# Side-chain substitutions in a minibinder against an archaeal sugar epimerase

A loop asparagine stands beside a largely hydrophobic patch of β-strands on the target, an archaeal dTDP-4-dehydrorhamnose 3,5-epimerase. The binder is a 65-residue miniprotein. All structures and outcomes here come from computation, and no affinity has been measured.

Target sequence: MPFEIQNTEIEDVKLIKIKKFDDERGFFEELYRNNVFHELGIKNNFNQINLSYSKKNVFRGFHFQRNPKPQGKLVTVISGRIIDYAIDLRRRSVYYKKHVCYELENGRMLFIPEGFAHGFLALEDSYVLYLATNEFDINLDSGVIYNDDELNIKLPDNIIISEKDRSLKKLNELDIDF

Starting binder sequence: MTLAEQVQQLIDEQGGPQAVLAAIMLARRAYANPKKYNKEDFEKAMKIIEKAMKKYGMMVEDDDN

In the starting model, binder helix 2 lays L21, I24 and M25 against target I49, I78, L129 and L31, while binder R28 and Y31 reach the target's loop asparagine, N106. Helix 3 covers target L51, I78, S79 and Y127. Each variant is made from the best design so far and compared with it.

## K36→N and N38→D

Together, K36→N and N38→D are predicted to be harmless, though no gain. Both lie in a binder loop, where K36 only grazes target R25 and N38 has no stable partner. The variant cannot be placed reliably on the target, so its contacts are unknown. The starting design stays.

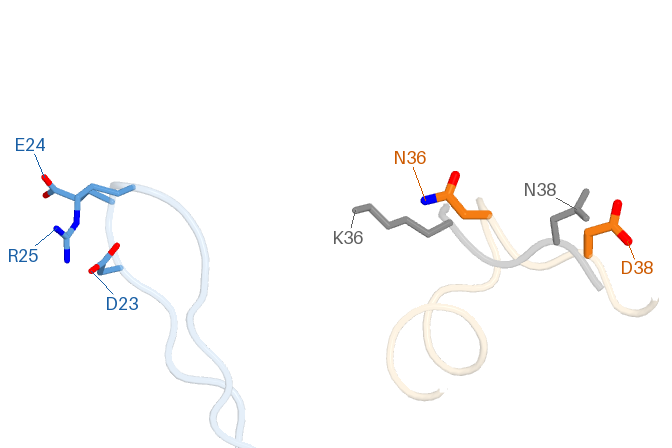
K36→N and N38→D near target D23, E24 and R25, with old side chains gray, new ones orange and target residues blue. Only one of the repeated predictions is pictured each time, with dashes for its possible hydrogen bonds; the text follows the consensus of the predictions, so the two can differ.

## L21→Y, K47→R and N65→F

The predicted effect of L21→Y, K47→R and N65→F is neutral. Tyrosine rests on target I49 as leucine does, and R47 loses the lysine's faint contact with target Y127. The terminal phenylalanine settles against target V58, I160, I161 and S162, but this added packing brings no net benefit, and none is kept.

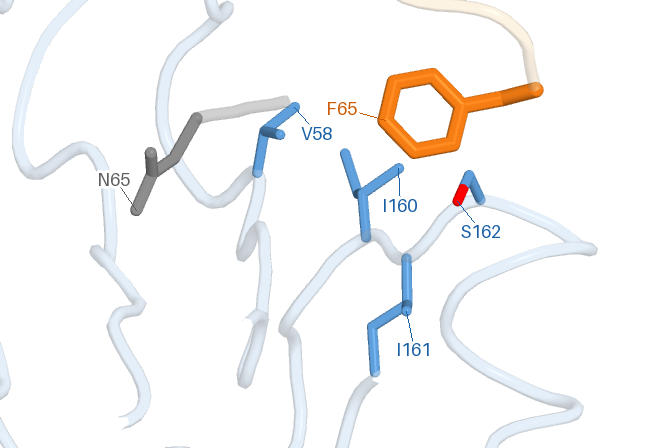
N65→F with target V58, I160, I161 and S162, the old binder overlaid on the new pose.

## K36→N

Alone, K36→N makes no appreciable predicted difference and is dropped. The pose is again uncertain, but the result suggests that the lysine's brush with target R25 contributes little.

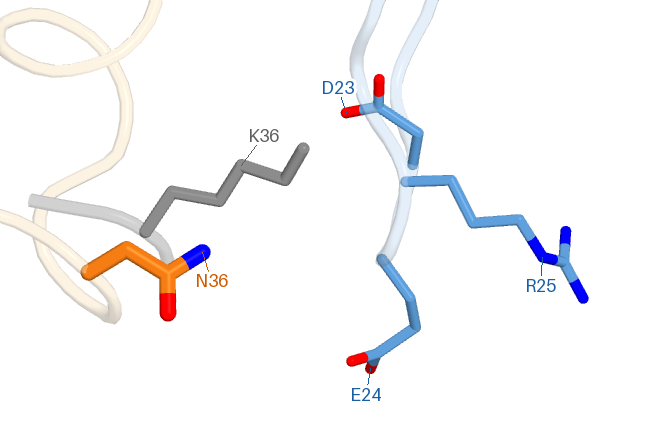
K36→N near target D23, E24 and R25.

## L21→N, K47→A and N65→I

Combining L21→N, K47→A and N65→I gives a predicted loss, and the set is discarded. No reliable pose emerges. Binder K47 and N65 have only marginal contacts to lose, so a plausible cause is polar asparagine facing target I49, where leucine and tyrosine both offer a nonpolar surface.

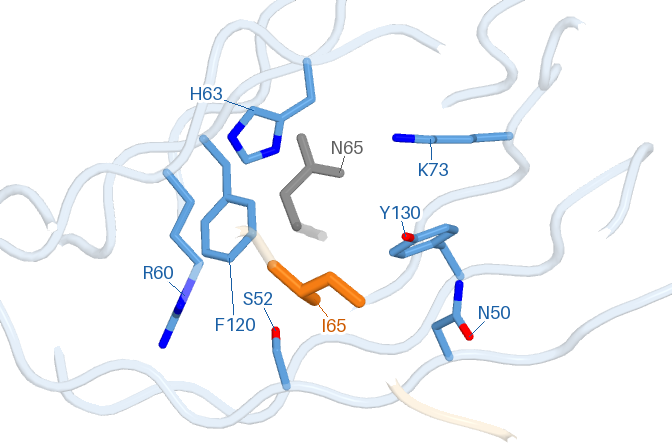
N65→I with target N50, S52, R60, H63, K73, F120 and Y130.

## Q18→N, R28→K and D64→A

The set Q18→N, R28→K and D64→A is predicted to be helpful and becomes the best design so far. Binder positions 18 and 64 have no lasting contact before or after. R28 lies on target I78 and hydrogen-bonds to the V77 backbone. K28 gives up that bond but keeps I78, adds L31, and gains a salt bridge to target E29 and a side-chain hydrogen bond to N106. Lysine's compact charged tip may suit this polar rim, although the substitution is not isolated.

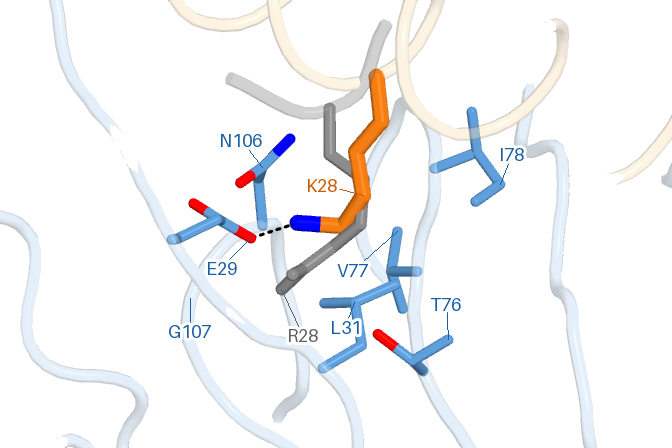
R28→K among target E29, L31, T76, V77, I78, N106 and G107.

## I24→L

I24→L yields a predicted gain and is carried forward. This helix 2 side chain exchanges target I78 for L51 while keeping L129. Leucine branches farther from the backbone, which may fit this hydrophobic patch better. The pose also shifts: binder K28 gains a hydrogen bond to the target N106 backbone and leaves E29 and L31, while binder M58 gains contact with target I49.

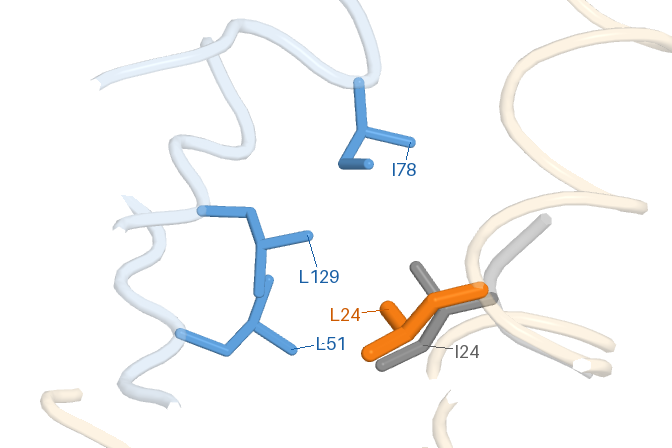
I24→L with target L51, I78 and L129.

## K28→Y, M59→K and D63→E

The calculation strongly disfavors K28→Y with M59→K and D63→E, and none is retained. The pose becomes uncertain. Tyrosine probably cannot reproduce lysine's hydrogen bonds to target N106. Position 59, in a binder strand paired with target L51, also places a charge where methionine meets target N50 and F136. Either could explain the loss, whereas binder D63 has only weak contacts at stake.

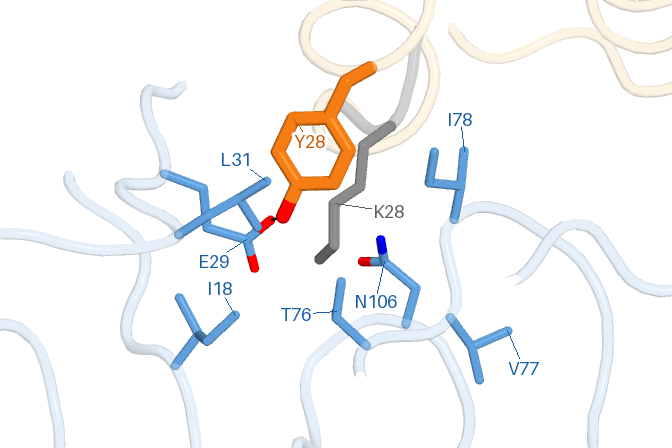
K28→Y among target I18, E29, L31, T76, V77, I78 and N106.

## A32→Y, M53→V and E61→F

For A32→Y, M53→V and E61→F, the predicted effect is negative, so they are set aside. Binder Y32 reaches target F27, S79, N106 and the G80 backbone, but the shorter V53 nearly loses target L51. F61 trades target S52 for N50 and loses the backbone pairing with Y53. In the shifted pose, binder L24 leaves target L129, and K28 regains E29 but loses bonds to N106. These losses appear to outweigh the new contacts.

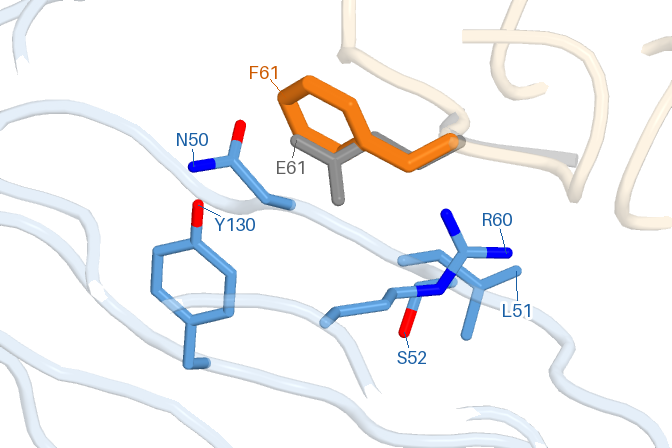
E61→F with target N50, L51, S52, R60 and Y130.

## A23→Q and A27→V

A23→Q with A27→V produces a large predicted loss and is not adopted. Both sit in helix 2, where A23 has no regular target partner and A27 just reaches target I78. With no dependable pose, contacts do not explain the result. Larger side chains may crowd the binder's fold, and valine suits helices less well than alanine.

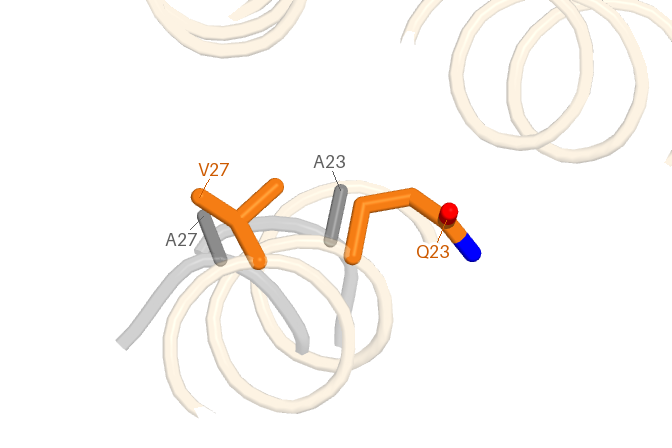
A27→V and A23→Q, with no target residue close enough to be drawn.

## Q9→K, L24→I and K28→M

Q9→K, L24→I and K28→M together are predicted to be very harmful and are rejected. The binder's placement is unresolved. Q9, in helix 1, has no stable target contact, but L24→I reverses a favored substitution, and methionine lacks the amino group that K28 offers target N106. Both probably contribute.

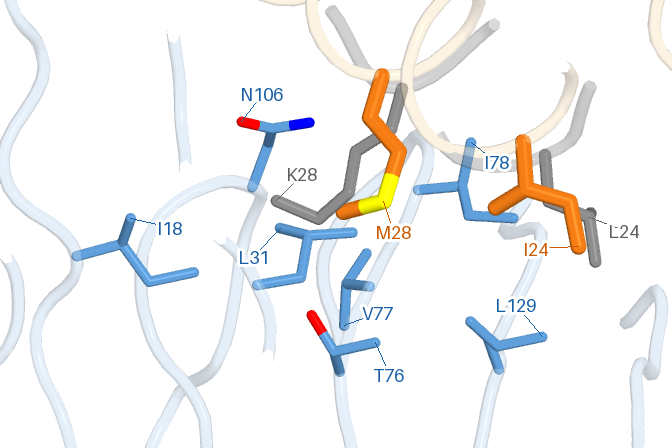
K28→M and L24→I among target I18, L31, T76, V77, I78, N106 and L129.

## E43→D and K54→R

E43→D and K54→R give a large predicted gain, making this the best design so far. Neither helix 3 position holds a target contact before or after. Elsewhere, binder A22 and M25 now meet target R25, and K28 forms a salt bridge with target E24. Binder E50 loses its packing against target Y127 but keeps the hydrogen bond. The effect seems indirect, and the contacts do not reveal how it arises.

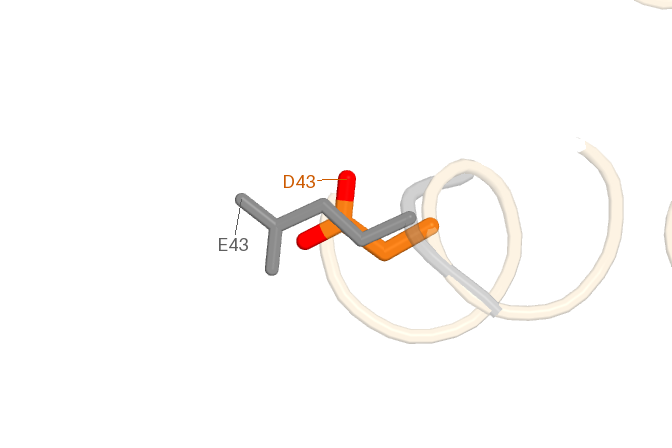
E43→D, with no target residue close enough to be drawn.

## F42→M, E50→Q and N65→L

The predicted effect of F42→M, E50→Q and N65→L is strongly negative, and they are discarded. No trustworthy pose remains. The flat ring of binder F42 spans target I78, S79 and Y127, which flexible methionine may cover poorly. Neutral glutamine may also accept the Y127 hydrogen bond less well than E50. Binder N65 touches only target S162.

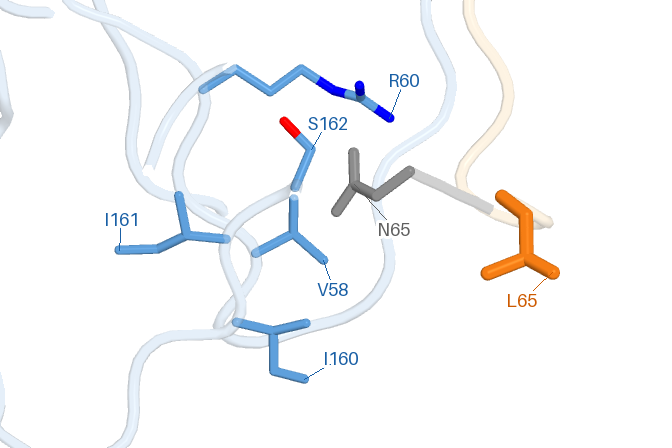
N65→L near target V58, R60, I160, I161 and S162.

## P17→T

P17→T is predicted to be harmless but offers no advance, so proline stays. Early in helix 2, proline rests on target Y32, whereas threonine only skims target I49. Binder K28 gains a hydrogen bond to the target V77 backbone and binder D63 meets target K55, perhaps compensating.

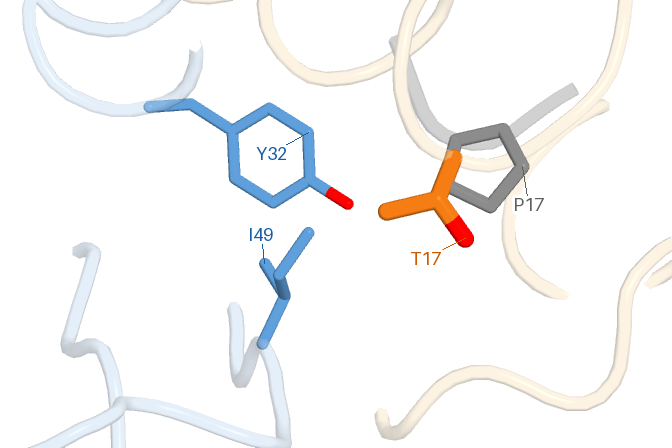
P17→T with target Y32 and I49.

## N18→D, L24→I and E40→K

N18→D, L24→I and E40→K are heavily disfavored by the calculation and are not kept. Binder I24 holds target I78 and L129 but misses L51, consistent with the earlier preference for leucine. The contacts with target R25 and the E24 salt bridge also vanish. Binder D18 and K40 have no stable partners, though the new negative charge at 18, where asparagine grazes target E29, may contribute.

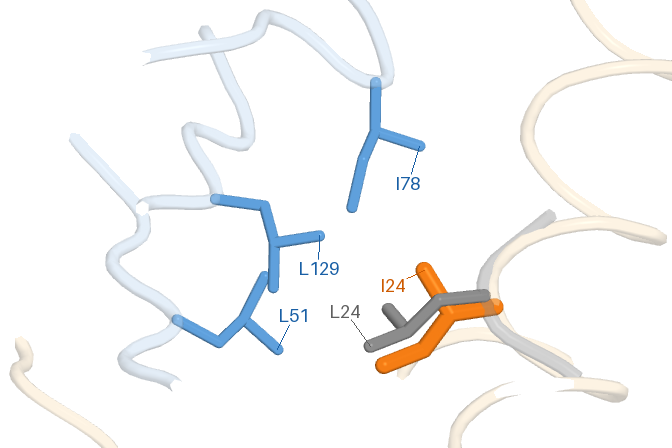
L24→I with target L51, I78 and L129.

## L21→I and M25→E

L21→I with M25→E is neutral in the calculation, and the best design so far stands. Binder I21 leaves target Y32 and only grazes I49. Position 25 moves from target E24, R25 and F28 to E29 and L31. Binder Y31 gains target N106, while binder L24 loses target I78, A22 loses R25, and K28 loses its E24 salt bridge. That bridge therefore seems dispensable, at least here.

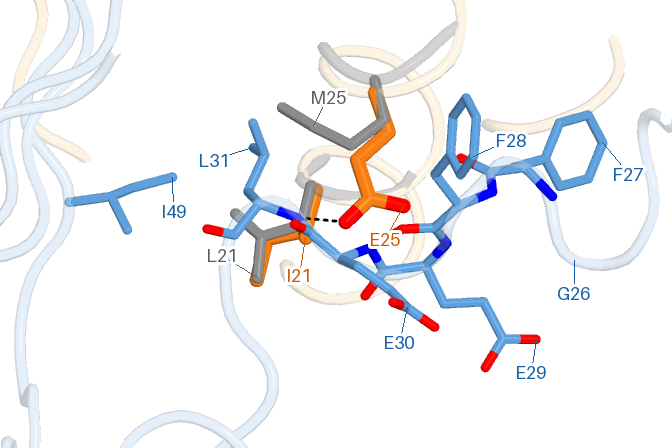
L21→I and M25→E near target G26, F27, F28, E29, E30, L31 and I49.

## K28→Q, R29→I and A32→I

A large predicted loss follows K28→Q, R29→I and A32→I, which are rejected. The pose is undetermined. Glutamine removes the charge that K28 presents to target E24 and N106. Isoleucine cannot make the side-chain hydrogen bond from binder R29 to the target D22 backbone, and I32 adds bulk beside target N106. Their shares cannot be separated.

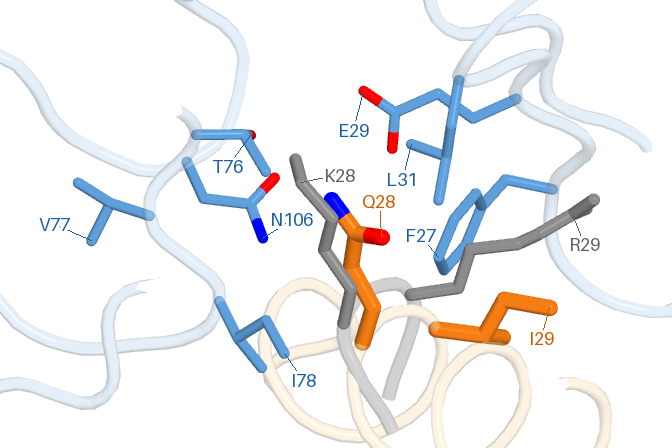
K28→Q and R29→I near target F27, E29, L31, T76, V77, I78 and N106.

## What the predictions favor at this site

The best design overall carries Q18→N, I24→L, R28→K, E43→D, K54→R and D64→A. It is strongly favored over the start, and its interface is modelled with confidence.

Final binder sequence: MTLAEQVQQLIDEQGGPNAVLAALMLAKRAYANPKKYNKEDFDKAMKIIEKAMRKYGMMVEDDAN

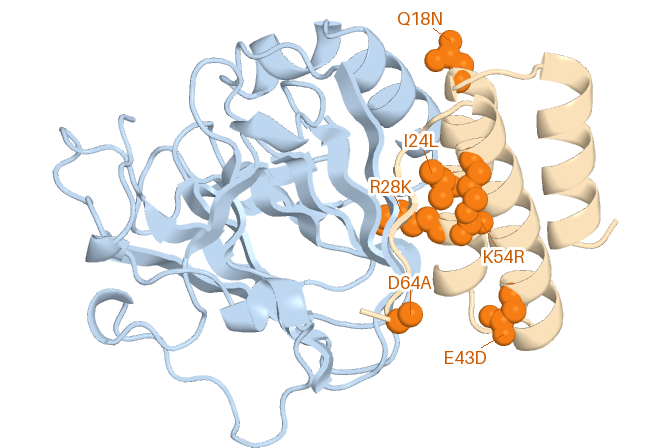
The final complex, with the target pale blue, the binder pale orange and side chains that differ from the start as orange spheres.

The predictions favor hydrophobic cover for target L51, I78 and L129, supplied by binder L24, F42, M46 and M53. Leucine over isoleucine at position 24 is the one gain isolated by a single substitution. At the polar rim, they favor lysine at binder position 28, hydrogen-bonded to target N106. Tyrosine, methionine and glutamine there all accompany large predicted losses, though always with other substitutions.

Around this core, binder E50 bonds to target Y127, and binder Y31 and R29 to the backbones of target G80 and D22. Binder M59, E61 and D63 pair through their backbones with the target strand from I49 to Y53. Binder D43 and R54 are favored as a pair despite lacking direct contacts.

Position 21 appears to accept several nonpolar or aromatic side chains, and positions 17 and 25 tolerate some change. The grouped results caution against asparagine at 21, larger residues at 23 and 27, a shorter one at 53, and disturbing F42, E50 or the paired strand. Extra packing at the binder's terminus brings no evident predicted benefit.